Scientist: The target is Phage-Barnase-EndoU-ColicinE5/D-RelE like nuclease 3 domain-containing protein.

Target sequence: MTSNPNFQEFLREKRAWYKTIGSVHCPILNENVIFNSKGFYHLRYDSFGKARNIKEQSYKLGLLPLVIPVVKNATKIHEYKKQQYSKPLGKYFEIWELREIVGQQKTIVSVVLRRIGNGNITFLSVWKRKDKQTKKTI

Starting nanobody: QLQLVESGGGLVQAGGSLRLSCTASGSASDMGWFRQGPGKEREFVAVIYWDGGSTYYVDSVKGRFTISRDNAKNTLYLQMNSLKSEDTAVYYCAATSRDDDPLLYWGKGTRVTVSS

Predicted structure:
């Protein structure tokens, strides 16, 4: 379960830090990226709403400090999808994946951003590129 | 673009069975089902993950519904047995286009009505 005291303290610290971000300017998009509650939610829950196990949540939350350098320093868009329709939102949306090498270990980090309709660009997800366990469908 | 088309909905008597299908055009990774009953919010039903086919179900359908997929046909199935009136809903296929993708692509839905 998610009631481990050490994990709960880690989660509290990461949530507090996340709330301090507000927005980050992304030069490649010439837009500000908003860090709202949906971005934090997806670090803990997958797309089907299932809570990630503690190890996976810790992994995602641990990548948060690397998100900002990716947004600030990306010089190209790794992937762009325009006008994807969202049935629950009843609106089209846009998706960007930014990818950069960050940190002293030269970690490849992907950050996904989304705009719904004419709204703000918001942070949606982060992962590092898995080396030998990459799935074939992507 | 990943597109999803559901089929197999219809009218069925309580206690009966129905099999829903969802065919994906494009690359699909994790796939699952949601449903929305009359006057209710959409709810998760079941998911089958690409990572070896792990499955997960909402408690109210465990033991009655079985999710499966045929990767060669790029098709997702939901076998629904022992249907109850509370299973009446529009059932939506949903999928990610890659592992751990925060985005779901949605089908248009297929209606299931369970009569008493």
């Amino acid at each position: 379960m998610t009631s481990n005291p050490n994990f709960q303290e880690f989660l509290r610290e990461k949530r507090a830090w996340y709330k301090t971000i507000g927005s980050v300017h992304c030069p490649i998009l010439n837009e500000n990226v908003i860090f709202n509650s949906k971005g934090f939610y997806h670090l803990r829950y997958d797309s089907f709403g299932k809570a990630r196990n503690i190890k996976e949540q810790s992994y995602k939350l641990g990548l948060l400090p690397l998100v900002i350098p990716v947004v600030k320093n990306a010089t190209k868009i790794h992937e762009y999808k325009k006008q994807q329709y969202s049935k629950p939102l009843g609106k089209y949306f846009e998706i960007w994946e930014l990818r950069e090498i960050v940190g002293q270990q030269k970690t490849i980090v992907s950050v996904v951003l989304r705009r719904i309709g004419n709204g703000n660009i918001t942070f949606l997800s982060v992962w590092k590129r898995k080396d030998k366990q990459t799935k074939k469908t992507i | 673009q990943l597109q999803l088309v559901e089929s197999g909905g219809g009218l069925v008597q309580a206690g009966g069975s129905l099999r829903l299908s969802c065919t994906a055009s494009g690359s699909a990774s994790d796939m699952g089902w949601f449903r929305q009953g009359p006057g209710k919010e959409r709810e998760f039903v079941a998911v089958i993950y690409w990572d070896g086919g792990s499955t997960y179900y909402v408690d109210s359908v465990k033991g009655r519904f079985t999710i499966s997929r045929d990767n060669a046909k790029n098709t997702l199935y939901l076998q629904m047995n022992s249907l109850k009136s509370e299973d009446t809903a529009v059932y939506y296929c949903a999928a990610t286009s890659r592992d751990d993708d925060p985005l779901l692509y949605w089908g248009k839905g297929t209606r299931v009505t369970v009569s008493s």

All structures and binding effects discussed here are computed rather than measured.

With each chain numbered sequentially, what does the binder mutation Val47→Tyr do?

Colleague: It is predicted to be very harmful compared with the starting design, our first reference. Binder Val47, just before CDR2, rests against target Phe48, and with tyrosine no reliable binding pose emerges. The larger ring may crowd that contact.

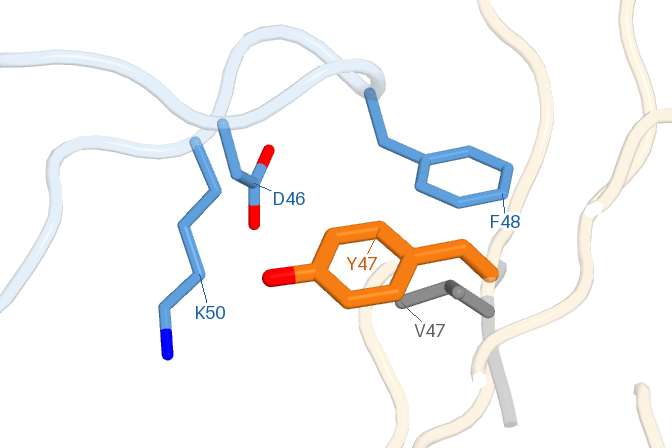
Val47→Tyr, with the old side chain gray, the new one orange, and target Asp46, Phe48 and Lys50 blue. Here and below, any dashes link polar atoms that lie close in one sampled model; the text goes by what most predictions agree on, which may be fewer bonds.

Scientist: What about Asp100→Tyr with Leu103→Ile, in CDR3?

Colleague: Predicted affinity is about unchanged. Binder position 100 trades salt bridges with target Arg52 and Lys60 for a hydrogen bond to Glu79 and packing against Glu79 and Lys81, while escaping the like charge of Glu56. The isoleucine keeps leucine's contacts with target Phe93 and Ile95 and adds Leu124. However, the binder shifts, and its Arg98 loses target Glu79, Glu97 and Trp127. Gains and losses seem to cancel, and the reference stays.

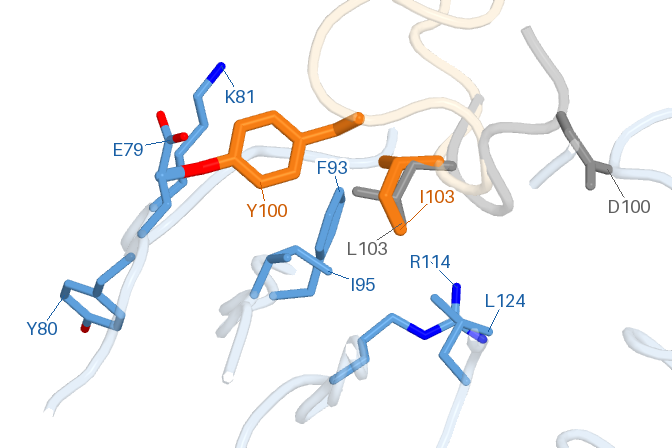
Asp100→Tyr and Leu103→Ile near target Glu79, Lys81, Phe93 and Ile95, with the old binder overlaid on the new pose.

Scientist: And Val47→Met, Ser97→Tyr and Arg98→Met together?

Colleague: They are computed to be strongly unfavorable. The design cannot be placed with confidence. Methionine cannot reproduce binder Arg98's salt bridges to target Glu79 and Glu97, though added bulk near target Phe48 or Lys81 could also be responsible.

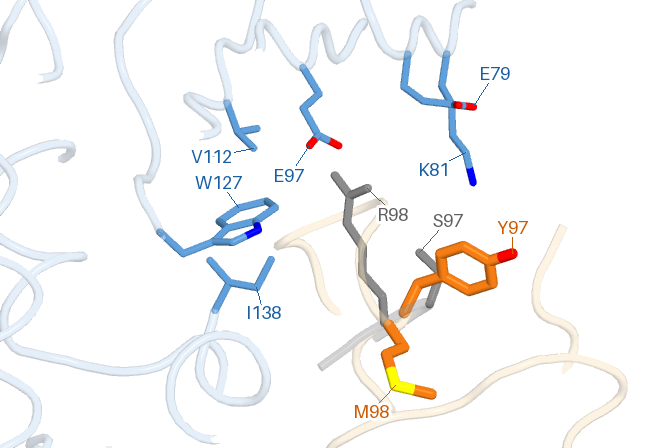
Arg98→Met and Ser97→Tyr beside target Glu79, Lys81, Glu97 and Trp127.

Scientist: How do Ala28→Gln, Asp30→Met and Tyr49→Asn fare?

Colleague: Predicted affinity decreases sharply, with no dependable pose. The two CDR1 residues have little contact in the reference, whereas binder Tyr49 hydrogen-bonds to target Asp46 and lies against Lys50. Asparagine may be too short to do both, but its effect isn't isolated.

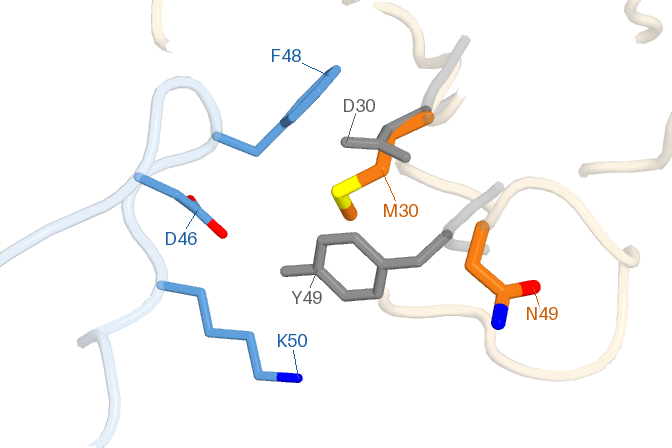
Tyr49→Asn and Asp30→Met with target Asp46, Phe48 and Lys50.

Scientist: What happens with Leu104→Ser alone?

Colleague: It is predicted to be harmful. In this reference, binder Leu104 sits against the target loop at Ser47 and Phe48. A small polar serine probably gives up that packing, and the pose becomes uncertain.

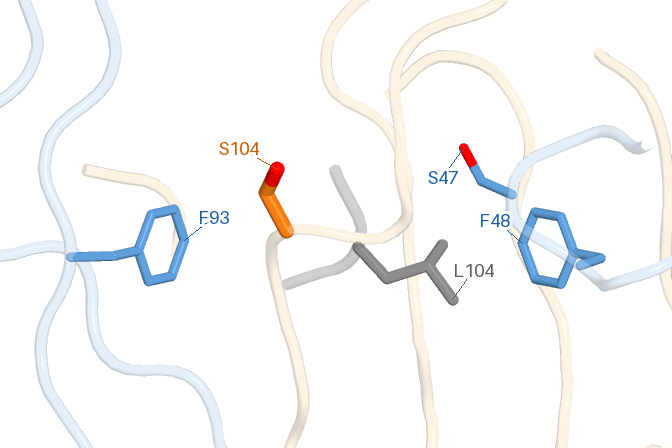
Leu104→Ser overlaid on the reference pose, near target Ser47, Phe48 and Phe93.

Scientist: And Pro102→Ile?

Colleague: That is computed to be unfavorable, again without a trustworthy pose. Binder Pro102 nestles among target His42, Val112, Leu124 and Ser125, with a backbone hydrogen bond to Ser47. Isoleucine is also nonpolar, so the difficulty may be its shape within this version of CDR3.

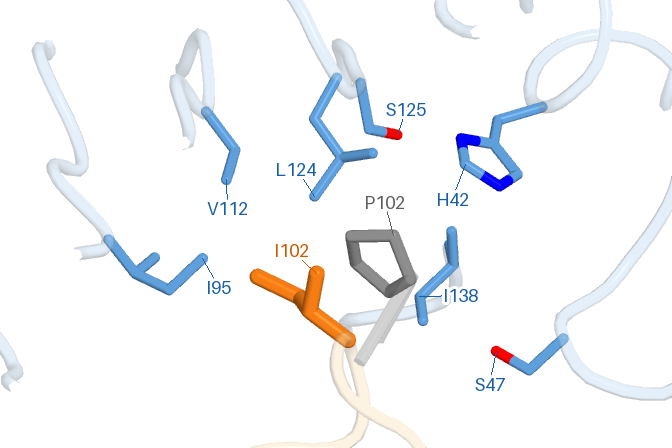
Pro102→Ile among target His42, Ser47, Val112, Leu124 and Ser125.

Scientist: What do Arg98→Trp, Asp99→Glu and Pro102→Trp do?

Colleague: Predicted affinity decreases greatly, and no convincing complex forms. Glutamate keeps the charge that pairs with target Lys135, but one tryptophan removes binder Arg98's charge and the other may overfill the proline's niche. Their shares can't be separated.

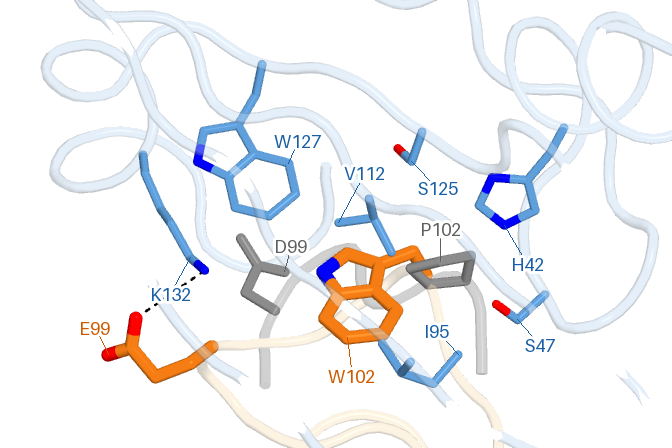
Pro102→Trp and Asp99→Glu with target His42, Val112, Trp127 and Lys132.

Scientist: How about Asp51→Lys, Asp99→Lys and Leu103→Ile?

Colleague: This combination is predicted to be helpful and becomes the reference. The contacts don't explain why. Binder Asp99's salt bridge to target Lys135 disappears, neither lysine finds a lasting partner, and Ile103 retains target Ile95 but not Phe93. All three mutations carry forward, with none individually credited.

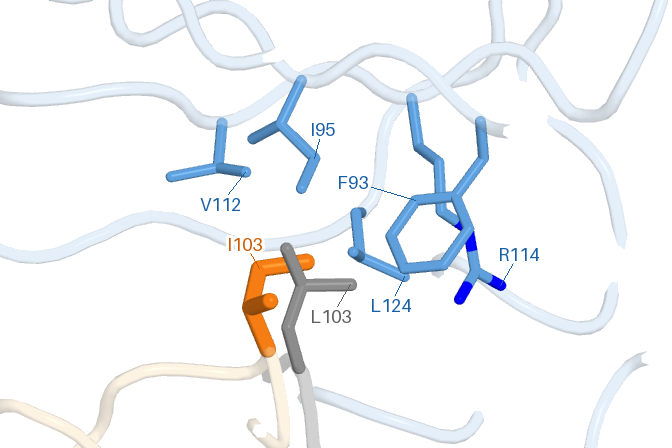
Leu103→Ile near target Phe93, Ile95 and Leu124.

Scientist: From there, what of Tyr56→Asp, Ala94→Tyr and Asp100→Arg?

Colleague: They are computed to be highly unfavorable, leaving the pose unresolved. Binder Asp100 pairs with target Arg52, so arginine could turn attraction into repulsion. Losing the ring against target Lys50, or adding one near Phe48, may contribute.

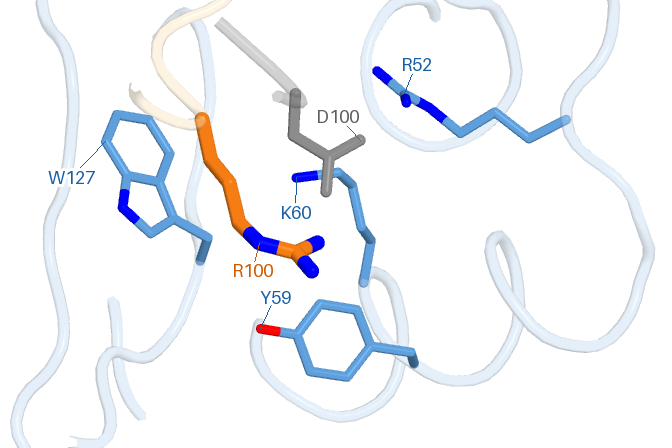
Asp100→Arg overlaid on the reference pose, near target Arg52, Lys60 and Trp127.

Scientist: And Gly32→Leu, Tyr56→Phe and Tyr105→Arg?

Colleague: The set is predicted to be very harmful, with no reliable placement. Binder Tyr105 hydrogen-bonds to target Lys81, which arginine might repel. Leucine also adds bulk where glycine only grazes target Phe48, and the ring beside target Lys50 loses its hydroxyl. Any of these could matter.

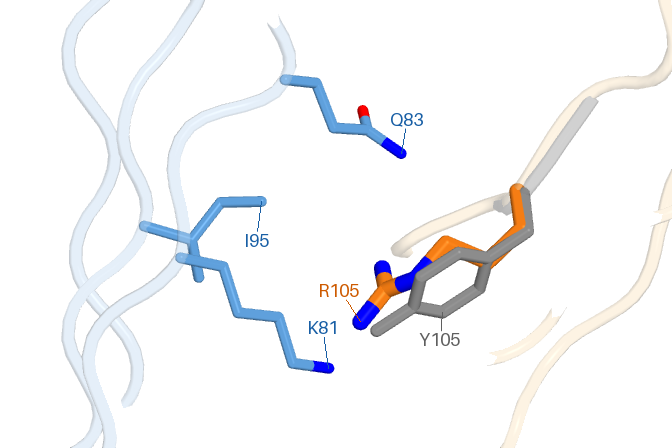
Tyr105→Arg overlaid on the reference pose, beside target Lys81, Gln83 and Ile95.

Scientist: What comes of Val47→Glu, Tyr56→Glu and Tyr105→Ser?

Colleague: Predicted affinity decreases. The glutamates still touch target Phe48 and Lys50, but binder Glu47 brings negative charge close to target Asp46, and position 105 loses its hydrogen bond to target Lys81. As the binder moves, its Tyr49 stops packing against target Asp46 and Lys50. A new contact between binder Ile103 and target Arg114 apparently doesn't compensate.

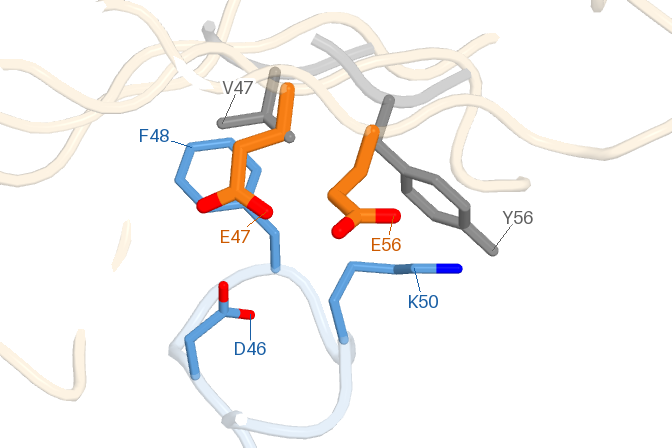
Val47→Glu and Tyr56→Glu with target Asp46, Phe48 and Lys50.

Scientist: How does a design with Asp30→Glu, Tyr56→His and Pro102→Ala compare?

Colleague: It is computed to be unfavorable. Binder Glu30 reaches target Phe48, but the histidine lets go of target Lys50, and alanine keeps only target Leu124 among proline's partners. The pose shifts, adding some contacts but breaking the links to target Arg52 and Lys81. Those losses and the thinner packing plausibly outweigh the gains.

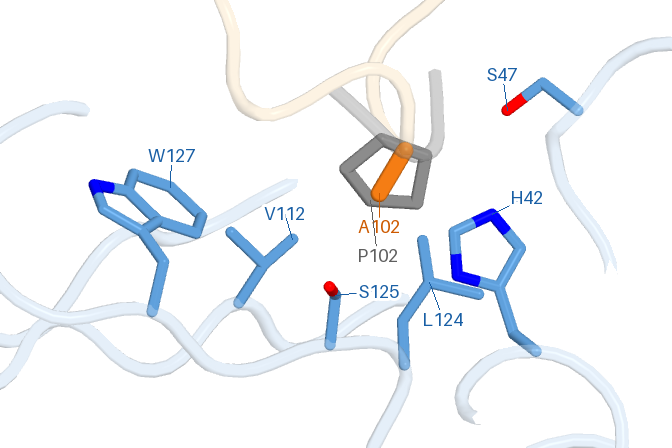
Pro102→Ala among target Ser47, Val112, Leu124 and Ser125.

Scientist: What about Tyr49→Arg, Ser97→Tyr and Tyr105→Glu?

Colleague: Together they are predicted to be harmful. Binder Arg49 and Glu105 replace hydrogen bonds with salt bridges to target Asp46 and Lys81, respectively, while binder Tyr97 finds no stable partner. Binder Asp30 also ends up near the like charge of target Asp46. Charged groups are costly to pull from water, so the bridges may offer less than they appear to.

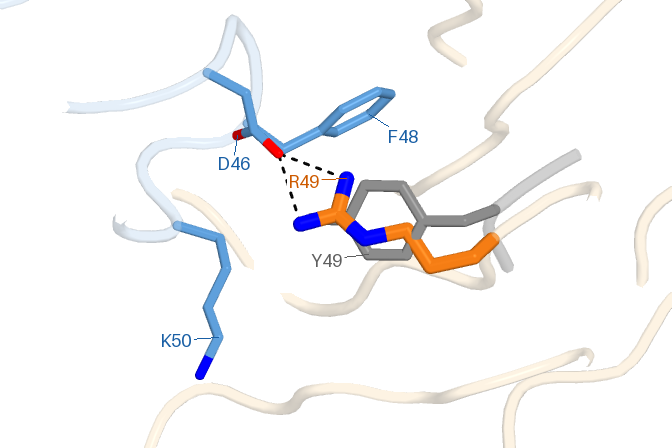
Tyr49→Arg beside target Asp46, Phe48 and Lys50.

Scientist: And Lys99→Arg by itself?

Colleague: It is predicted to be harmless, with no clear gain, so the reference keeps lysine. Neither side chain engages the target steadily. In a shifted pose, the backbone hydrogen bond to target Ser47 passes from binder Pro102 to Ile103, and other contacts are exchanged, seemingly evenly.

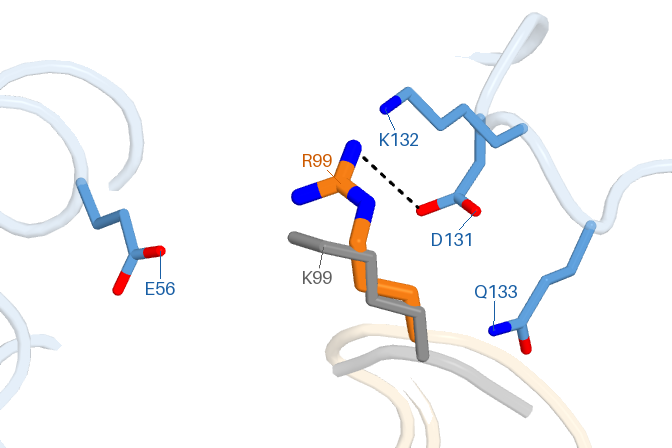
Lys99→Arg with target Glu56, Asp131, Lys132 and Gln133.

Scientist: What do Asp100→Ala, Ile103→Phe and Tyr105→Phe give?

Colleague: Predicted affinity decreases. Binder Phe103 spreads across target Gln83, Phe93 and Ile95, and binder Phe105 lies against target Lys81 and Gln83. Yet the salt bridge to target Arg52 and the hydrogen bond to Lys81 vanish, and a shift takes binder Pro102 off target Val112. The extra aromatic packing seems insufficient to replace them.

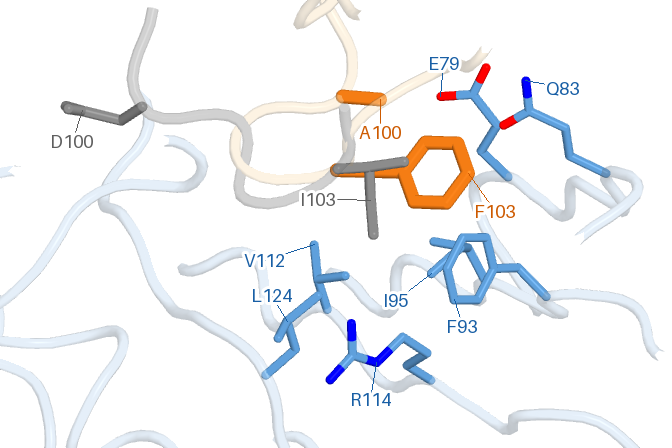
Ile103→Phe and Asp100→Ala near target Gln83, Phe93, Ile95 and Val112.

Scientist: What does Pro102→Ile do in the current reference?

Colleague: Here predicted affinity increases, and this design becomes the reference. Binder Ile102 contacts target Leu124 and Ser125 in an altered pose. Binder Tyr49 and Thr96 now press against target Phe48, and binder Lys99 pairs with target Glu79. In exchange, binder Arg98, Asp100 and Ile103 lose target Glu97, Arg52 and Ile95, respectively.

The same mutation is computed to be unfavorable in the starting design, so its effect depends on one or more of the mutations at binder positions 51, 99 and 103. They may let CDR3 settle differently.

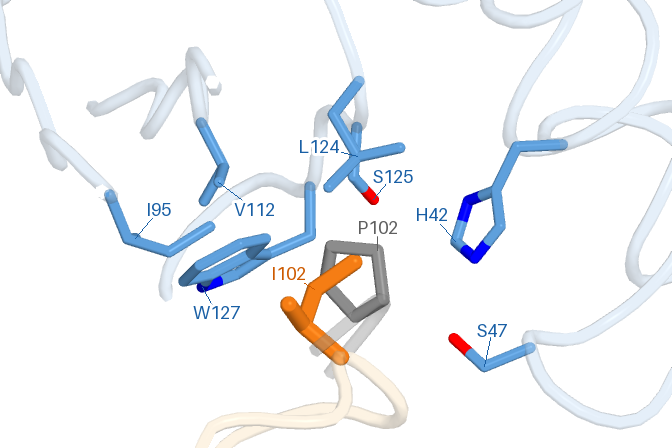
Pro102→Ile among target Ser47, Val112, Leu124, Ser125 and Trp127.

Scientist: And Ser97→Asp with Leu104→Ser?

Colleague: The pair is computed to be favorable and is kept. Binder position 97, previously unengaged, gains a salt bridge to target Lys81 despite lying near Glu79. Binder Leu104 faces target Lys81 and Ile95 in the reference, and serine there hydrogen-bonds to Lys81 and makes a backbone hydrogen bond to target Gln83. Binder Tyr105 also regains its bond to Lys81, and binder Trp106 meets Gln83.

Leu104→Ser alone is predicted to be harmful in the starting design, where leucine faces target Phe48. The new surroundings may suit serine better, although the aspartate could account for the gain.

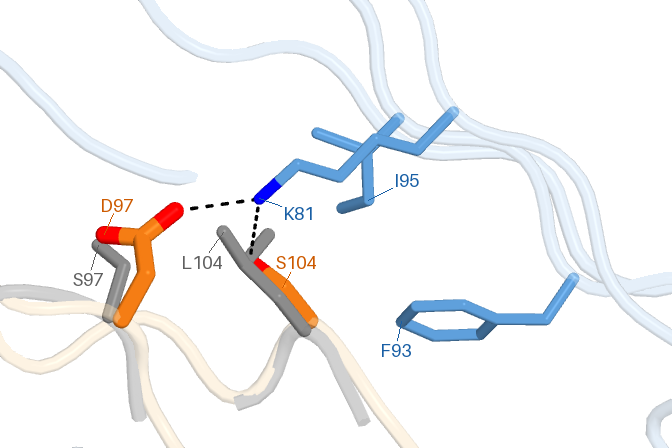
Leu104→Ser and Ser97→Asp with target Lys81, Phe93 and Ile95.

Scientist: Which design is best overall?

Colleague: This last one, with predicted affinity far above the start and a confidently modelled interface. It carries Asp51→Lys, Ser97→Asp, Asp99→Lys, Pro102→Ile, Leu103→Ile and Leu104→Ser.

Final sequence: QLQLVESGGGLVQAGGSLRLSCTASGSASDMGWFRQGPGKEREFVAVIYWKGGSTYYVDSVKGRFTISRDNAKNTLYLQMNSLKSEDTAVYYCAATDRKDDIISYWGKGTRVTVSS

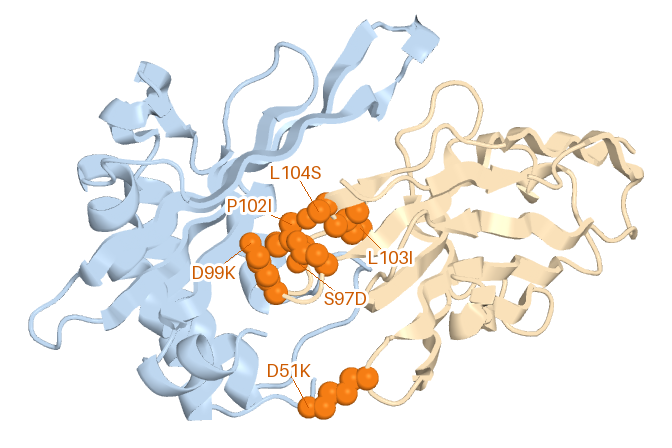
The final complex, with the target pale blue, the binder pale orange and the mutated side chains as orange spheres.

Scientist: So what does this target want from a binder?

Colleague: The predictions favor a largely nonpolar cradle for target Phe48, including binder Phe34, Phe44, Val47, Tyr49, Thr96 and Ile103. Tyrosines suit binder positions 49 and 56, where both lie against target Lys50 and the first hydrogen-bonds to Asp46. Binder position 102 suits a medium-sized nonpolar residue against target Val112, Leu124 and Ser125, with proline or isoleucine preferred depending on the rest of the sequence.

Around that core, they favor matched polar groups: binder Lys99 with target Glu79 and Glu97, binder Asp101 with target Arg52, and binder Asp97, Ser104 and Tyr105 around target Lys81. Binder Trp106 adds an aromatic surface against target Gln83, Tyr85 and Phe93.

They argue against tyrosine at binder position 47. Less certainly, since these come in combinations, they disfavor alanine or tryptophan at 102, arginine at 100, and replacing the tyrosines at 49, 56 and 105. Extra salt bridges or rings alone don't ensure higher predicted affinity, and a rejected mutation can deserve another look once its neighbors change.